Tuning an antibody Fv against a bacterial RNA-binding protein

A phenylalanine lay at the centre of the site on this bacterial RNA-binding protein, with side chains from both antibody chains gathered around it. All structures and binding effects described here were computed, and none was measured.

Target sequence: MAQTEHNDVILESTITCPHCGHQQLERMPVNACVHFYDCVGCGQMLRPRPGDCCVFCSYGSVKCPSCQ

Starting Fv: VH: EVQLVESGPALVKPTQTLTLTCSFSGFSLDDDNVMLSWIRQPPGKALEWLALIYHFEGEDYITYSSSLKTRLTISKDTSKSQVVLTMTNMDPVDTATYYCARTYPKNPGQGSAFDLWGRGTLVTVSS VL: QPVLTQPPSASGTPGQRVTISCSGSSSNIGRSYVSWYQQVPGTAPKLLIYGNSYRASGVPDRFSGSKSATSASLAISGLQSEDEADYYCAARDLSLGSEYVFGGGTKLTVL

Computed backbone of the complex, before any changes:
């Protein structure tokens, strides 16, 4: 198998807040990148770490759909 | 003094491309805490958010309204302290006052809000 | 259709208390902060409330905001004639990425 298309995109990802440790299960949008996100636990605005395309790539258990 | 000023054509014909410029002073888009948005309001109607741009830790981020994203392009010119919005294929329903607005978090963990607005510029789309 | 639902109009007499509702969903109000804007006709909007309940600088304390579940409310006590304006709520919507959404606006008339 040389390369697999994105046939089984995972839409659920658990964000772990780097500030307070709160874990929040989220359903990721398919057609949009999430560039900022308010932590449900502490309210701090999360933004992607350098080199990451979205907050799910930085803090999520599963990368955003476009990066899968 | 912190200011935002919108500029662009008052009249655009259907199918033409609109280009709007937001000139700002008193702050920098290289400030990680600042985001700049375009918002429009058709006469007598509600506000509609269009796009934003911001800088964070060496990278620029752009988000477009999902309903309009195929028609919108936002960019910045840091040497001129300007943000430019381009909207293609204009139609009479796009007649609106177009605002440039700054988004800034007031305190950590309190979310961001549009704390500074330009005066707006009316764009009429008519043959 | 606006993503956030507001009543199109509200009214009150001077000195009374008026509330303006803003109904959303778990993807917007239920997960992000609400802000409120006042727009006097012919002028740009002005920030009133951010972070659900904090007043912006210079906003009188008779303006207050609150949020419960997927709904938010703006209350204006001691209503004055200069409060006659359009009022908009706003929030981000996670289902739309990092997109901001506005309510349809409420025209407040002071009788």
């Amino acid at each position: 198998m040389a390369q697999t298309e994105h046939n089984d995109v995972i839409l659920e990802s658990t964000i772990t807040c780097p500030h307070c440790g709160h874990q929040q299960l989220e359903r990721m949008p398919v057609n949009a990148c999430v560039h900022f996100y308010d932590c449900v636990g502490c309210g701090q605005m999360l933004r992607p770490r350098p080199g990451d395309c979205c907050v799910f790539c930085s803090y999520g258990s599963v990368k955003c759909p476009s990066c899968q | 003094e912190v200011q935002l000023v919108e500029s662009g054509p008052a009249l655009v014909k259907p199918t033409q491309t609109l280009t709007l410029t937001c000139s700002f002073s008193g702050f920098s888009l290289d400030d990680d805490n600042v985001m700049l948005s375009w918002i429009r309001q058709p006469p007598g109607k509600a506000l509609e958010w269009l796009a934003l741009i911001y800088h964070f830790e060496g990278e620029d981020y752009i988000t477009y309204s999902s309903s309009l994203k195929t028609r919108l392009t936002i960019s910045k010119d840091t040497s001129k302290s300007q943000v430019v919005l381009t909207m293609t294929n204009m139609d009479p329903v796009d007649t609106a006052t177009y605002y440039c607005a700054r988004t800034y978090p007031k305190n950590p963990g309190q979310g961001s809000a549009f704390d500074l607005w330009g005066r707006g510029t009316l764009v009429t789309v008519s043959s | 259709q606006p993503v956030l639902t507001q009543p199109p109009s509200a009214s009150g007499t001077p000195g009374q208390r008026v509330t303006i509702s803003c109904s959303g969903s778990s993807s917007n109000i239920g997960r992000s902060y609400v802000s409120w804007y006042q727009q006097v006709p012919g002028t740009a909007p002005k920030l009133l409330i951010y972070g659900n309940s904090y007043r912006a600088s210079g906003v009188p304390d008779r303006f207050s905001g609150s949020k419960s579940a997927t709904s938010a409310s703006l209350a204006i006590s001691g209503l004055q004639s200069e409060d006659e304006a359009d009022y908009y709520c706003a929030a981000r919507d996670l289902s739309l990425g990092s997109e901001y959404v506005f309510g349809g606006g409420t025209k407040l008339t002071v009788l």

Numbering runs sequentially along each chain, and antibody residues are marked heavy or light. The phenylalanine, target Phe36, contacted heavy Met35, Leu52 and Tyr54 and light Arg92, Ser98 and Tyr100. CDR-H2 covered target His35 and the loop from Arg47 to Gly51, while light Arg31 and Arg92 formed salt bridges with target Glu26 and Asp38, respectively. Each round changed the best design so far, called the template.

Round 1. Light Gly97Pro/Ser98Thr, in CDR-L3, lowered predicted affinity sharply. The serine had hydrogen-bonded to the backbone of target His35 and Phe36, while the glycine only brushed the adjoining loop. The variant could not be placed reliably. Proline's rigidity or threonine's branching may have distorted CDR-L3, but their effects could not be separated.

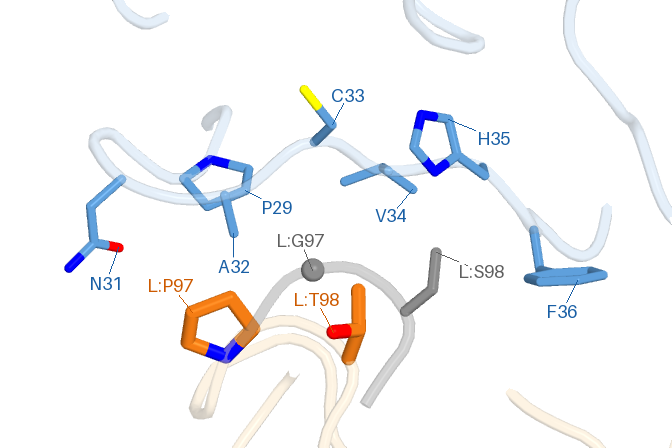
Light Gly97Pro/Ser98Thr near target Val34, His35 and Phe36, with old side chains gray, new ones orange and target residues blue. These views use one predicted model apiece and draw its polar contacts as dashes; only those that persist from model to model count as bonds in the text.

Round 2. With heavy Tyr61Asp/light Leu96Trp, predicted affinity fell steeply. The CDR-H2 tyrosine had rested against target His35 and Pro48, and the CDR-L3 leucine had grazed target Ala32. No dependable pose emerged, leaving lost aromatic packing and added bulk as possible causes.

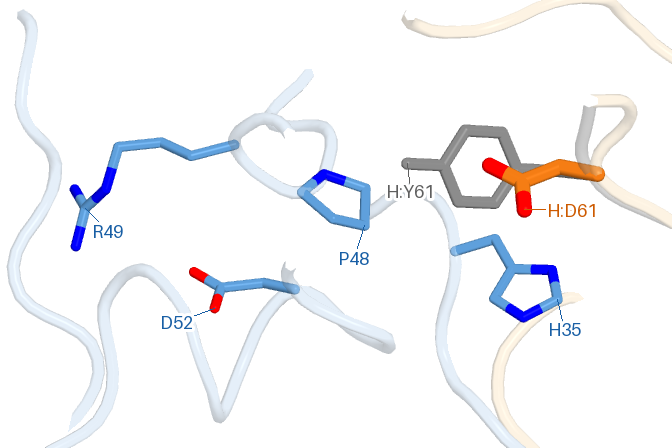
Heavy Tyr61Asp, overlaid on the template's pose, near target His35 and Pro48.

Round 3. Heavy Gly109Trp left predicted affinity about level and was not kept. The CDR-H3 glycine had skimmed target Cys42 to Gln44. The tryptophan packed against target Gln44, as heavy Pro108 now did too, but covering this polar side chain apparently offered little net benefit.

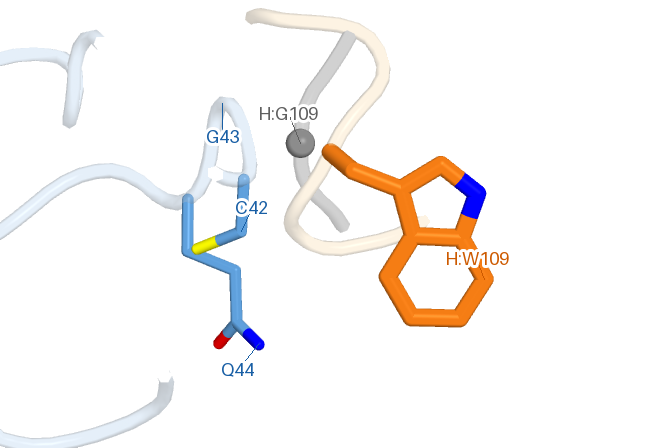
Heavy Gly109Trp beside target Cys42, Gly43 and Gln44.

Round 4. Light Tyr33Trp/Ser98Asp raised predicted affinity greatly and became the template. In CDR-L1, tryptophan retained the tyrosine's packing against target Asp38 and Gly43, reached Cys42 and hydrogen-bonded to the Cys39 backbone. The aspartate traded a backbone bond at target Phe36 for a bond to the His35 side chain, and packed along Val34 to Phe36. CDR-H3 gained contacts with target Gly43 and Asp38, although the light Arg92 salt bridge and the bond from heavy Thr63 to target His35 disappeared. A broader ring and a compact hydrogen-bond acceptor both plausibly suited these surfaces, but neither was introduced alone.

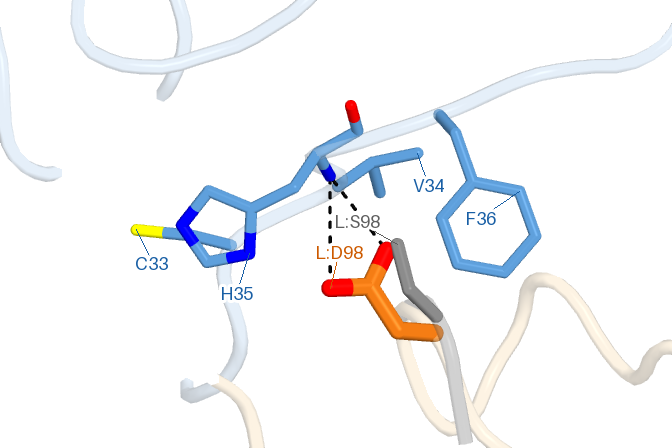
Light Ser98Asp beside target Cys33, Val34, His35 and Phe36.

Round 5. Light Asp98Arg brought a large fall in predicted affinity. The aspartate's contacts with target Val34, His35 and Phe36 gave way to arginine packing against Tyr37. The pose shifted, and heavy Tyr54 lost its bond to the target His35 backbone. A long, positive side chain probably could not settle where the short acid had, and the template kept aspartate.

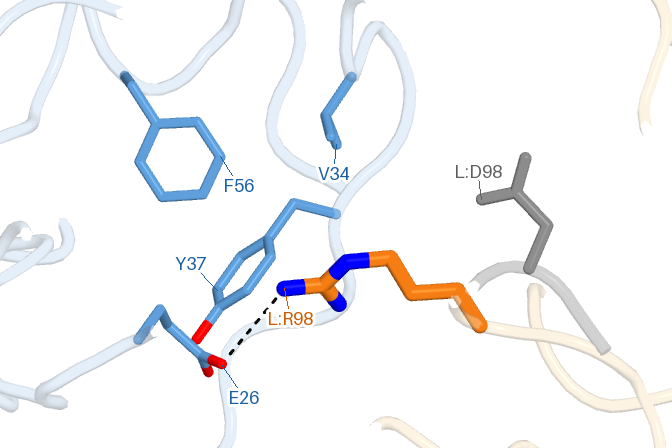
Light Asp98Arg, with the old binder overlaid on the new pose, near target Glu26, Val34 and Tyr37.

Round 6. After heavy Asp32Leu/Ser112Arg, predicted affinity dropped far below the template's. Both original residues had made hydrogen bonds through their backbones, the CDR-H1 aspartate to target Arg47 and the CDR-H3 serine to target Asp38. The new side chains may have disturbed these loops, but the variant's pose was too uncertain to tell.

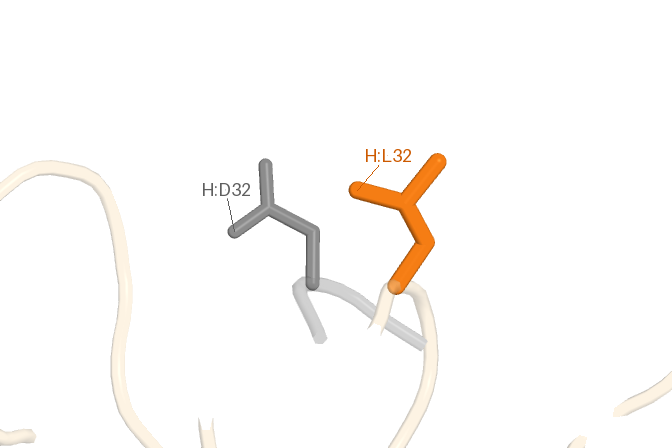
Heavy Asp32Leu, overlaid on the template's pose, with no target residue close enough to draw.

Round 7. Light Ser95Asp made no appreciable difference to predicted affinity, and the template stood. Either residue at this CDR-L3 position only grazed target Pro29, suggesting room for a charge at the rim. Elsewhere, light Arg31 gained a bond to the target Arg27 backbone, while light Trp33 and Leu94 lost some contacts.

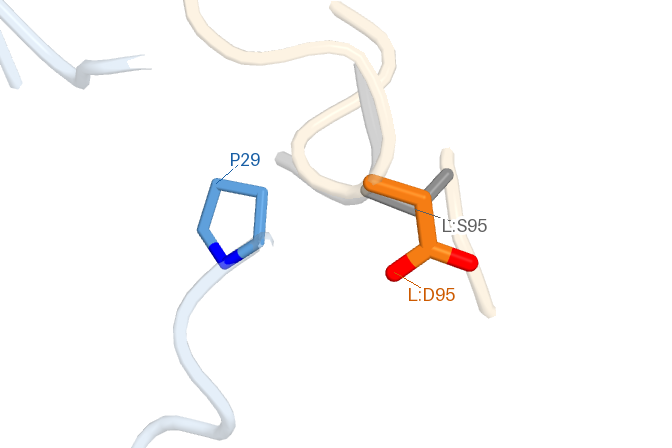
Light Ser95Asp beside target Pro29.

Round 8. With heavy His55Pro, predicted affinity rose, and the change joined the template. The histidine had made no consistent contact, and proline scarcely reached target Arg47. Its neighbours engaged more fully, however: heavy Tyr54 bonded to the target His35 side chain, and heavy Phe56 packed against target His35 and Pro48. Proline may have steadied CDR-H2 in a useful shape. The gain came despite light Asp98 losing its bond to that histidine's side chain and heavy Tyr61 leaving target Pro48.

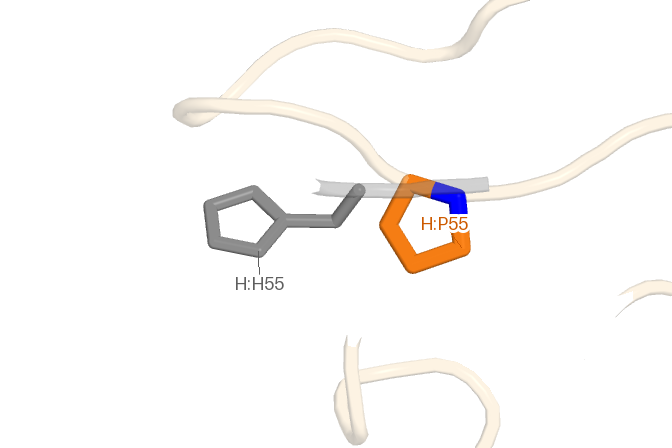
Heavy His55Pro, with no target residue near enough to draw.

Round 9. Heavy Tyr54Asp/light Gly97Ser cut predicted affinity severely. The aspartate formed a salt bridge with target Arg47 but gave up the tyrosine's bonds to His35 and its packing against His35 and Phe36. Heavy Phe56 and Glu57 also lost contacts. The serine, like the glycine, hardly met the target. Either a charge beside the aromatic patch or lost glycine flexibility could have been responsible.

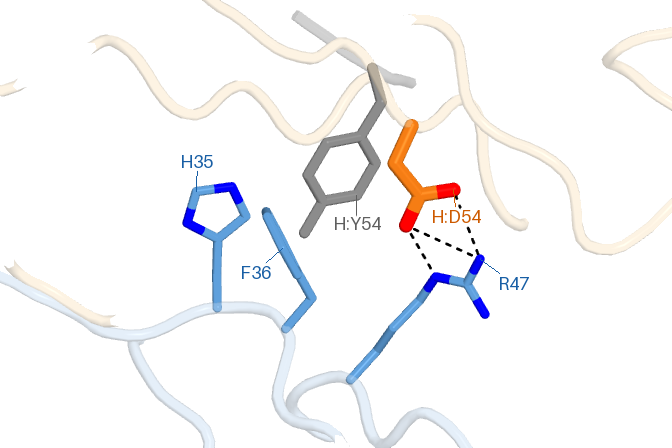
Heavy Tyr54Asp beside target His35, Phe36 and Arg47.

Round 10. Heavy Tyr61Arg sent predicted affinity sharply down. Where tyrosine had packed against target His35, arginine made only glancing contact with His35, Pro48 and Asp52. Heavy Tyr54 and Phe56 each lost a contact with the same histidine. Together with round 2, this suggested that the position preferred a ring to either charge.

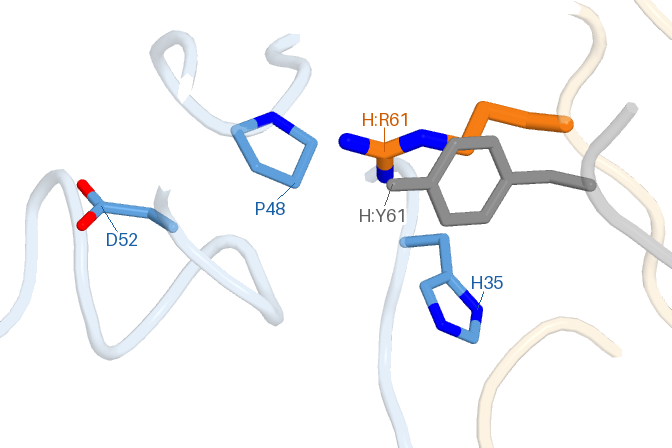
Heavy Tyr61Arg near target His35, Pro48 and Asp52.

Round 11. For heavy Phe56Tyr/light Trp33Leu, predicted affinity fell. The tyrosine stayed against target Arg47 but lost His35 and Pro48. The leucine held only target Asp38, giving up Cys42 and Gly43, and had no side-chain donor for the Cys39 backbone. Both patches thinned, so either could account for the decline.

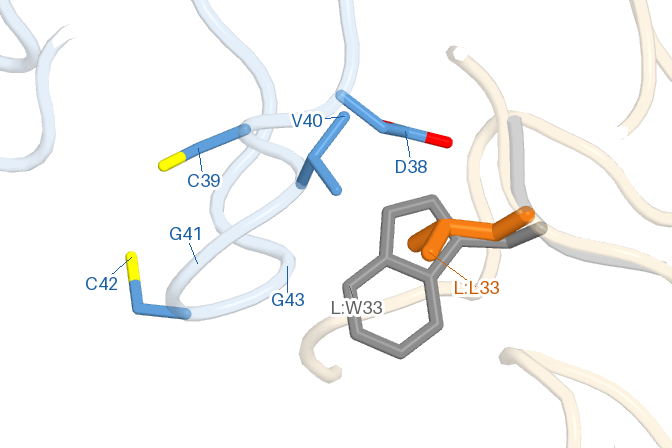
Light Trp33Leu beside the target stretch from Asp38 to Gly43.

Round 12. Heavy Tyr54Ala/Glu57Tyr left predicted affinity essentially unchanged and was not carried forward. Alanine lost the bonds to target His35 and merely brushed Phe36 and Arg47, while the new tyrosine lay against target Pro50 as glutamate had. Heavy Pro55 gained a backbone bond to target Arg47 and light Arg92 regained its salt bridge, but other bonds broke. The contacts did not readily explain this tolerance, which cautioned against blaming round 9 simply on the missing ring.

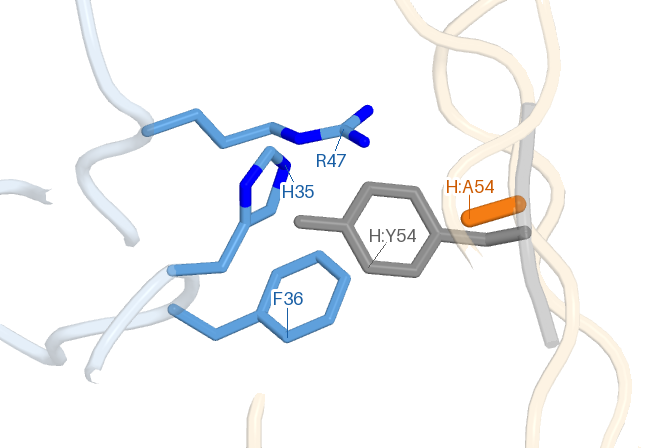
Heavy Tyr54Ala near target His35, Phe36 and Arg47.

Round 13. Light Arg92Val produced a steep fall in predicted affinity. Valine still packed against target Phe36 but could not replace the CDR-L3 arginine's hydrogen bond to that residue's backbone. CDR-H2 also lost contacts with target His35 and Pro48. The position seemed to need a long hydrogen-bond donor as well as packing.

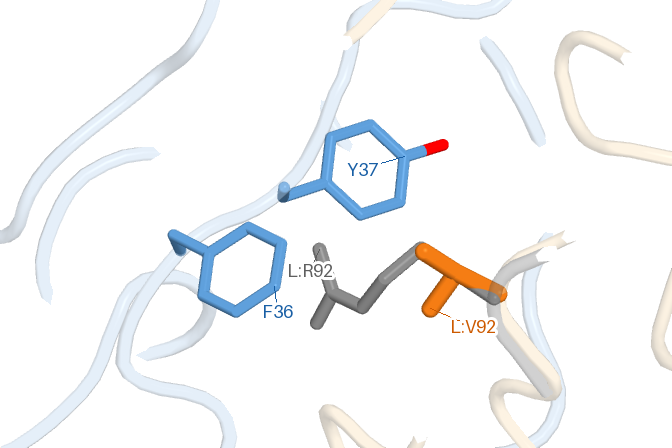
Light Arg92Val beside target Phe36 and Tyr37.

Round 14. Heavy Gly109Trp/light Arg31Ser lowered predicted affinity. Tryptophan packed against target Gln44 and Met45 at the cost of the glycine's backbone bond to Gly43. In CDR-L1, serine reduced the salt bridge with target Glu26 to a hydrogen bond. The neutral result of round 3 pointed toward the lost charge pair, but that earlier template had lacked the backbone bond, so either change could have contributed.

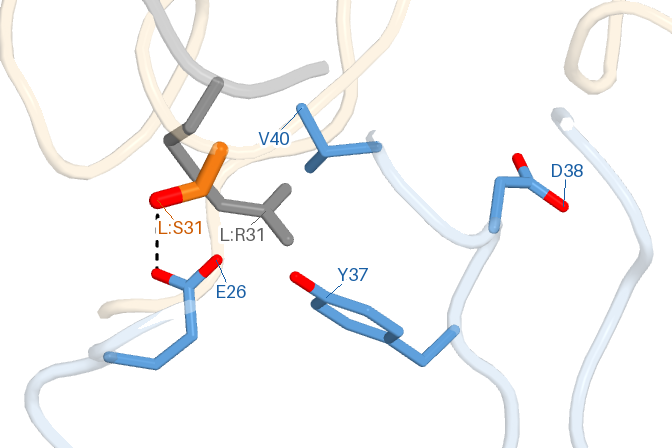
Light Arg31Ser near target Glu26, Tyr37 and Asp38.

Round 15. With light Leu94Ile, predicted affinity held about steady, and leucine was retained. Isoleucine kept this CDR-L3 position against target Glu26 and exchanged Val34 for Tyr37, while light Trp33 lost its packing against target Asp38. The surface apparently accepted either aliphatic shape.

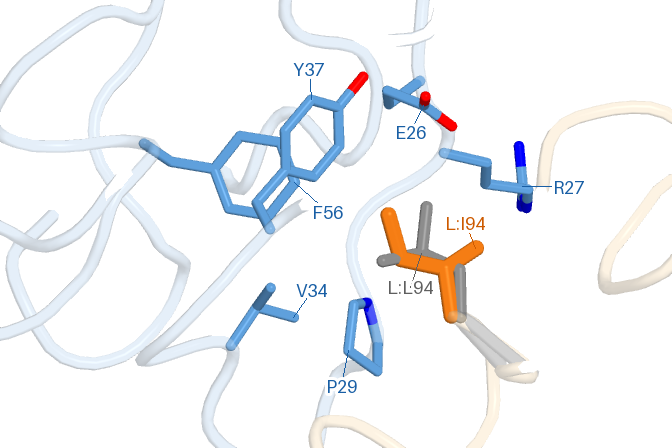
Light Leu94Ile among target Glu26, Val34 and Tyr37.

The best design was the round 8 template, carrying light Tyr33Trp/Ser98Asp and heavy His55Pro. Its predicted affinity was far above that of the starting Fv, and its interface was modelled with confidence.

Final Fv: VH: EVQLVESGPALVKPTQTLTLTCSFSGFSLDDDNVMLSWIRQPPGKALEWLALIYPFEGEDYITYSSSLKTRLTISKDTSKSQVVLTMTNMDPVDTATYYCARTYPKNPGQGSAFDLWGRGTLVTVSS VL: QPVLTQPPSASGTPGQRVTISCSGSSSNIGRSWVSWYQQVPGTAPKLLIYGNSYRASGVPDRFSGSKSATSASLAISGLQSEDEADYYCAARDLSLGDEYVFGGGTKLTVL

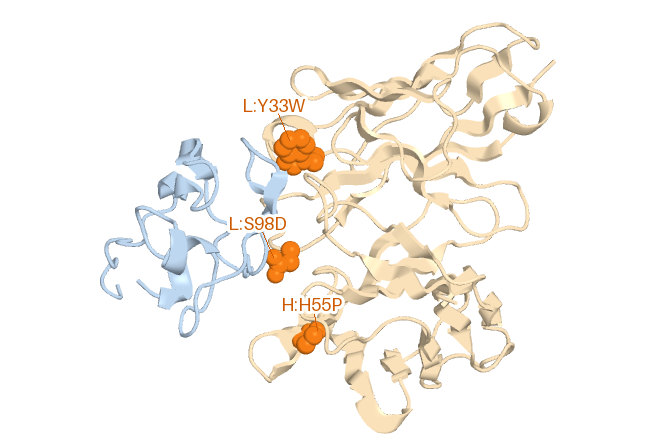
The final complex, with the target pale blue, the binder pale orange and the side chains changed from the start as orange spheres.

Overall, the predictions favored enclosing target His35 and Phe36 while hydrogen-bonding to their backbone. On the light chain, that meant arginine at 92 and a short polar residue at 98, with aspartate there doing best alongside tryptophan at 33, which covered target Asp38, Cys42 and Gly43. Light Arg31 opposite target Glu26 was probably worth keeping. On the heavy chain, they favored tyrosine at 61 and proline at 55, with less certain support for phenylalanine at 56. Heavy Met35 and Leu52 and light Tyr100 completed the enclosure but were never varied.

The clearest things to avoid were arginine at light 98 or heavy 61 and valine at light 92. Replacing light Gly97, heavy Asp32 or heavy Ser112, or putting an acid at heavy 54, looked risky on paired evidence only. Extra bulk at heavy 109, an acid at light 95 and isoleucine at light 94 brought no predicted gain.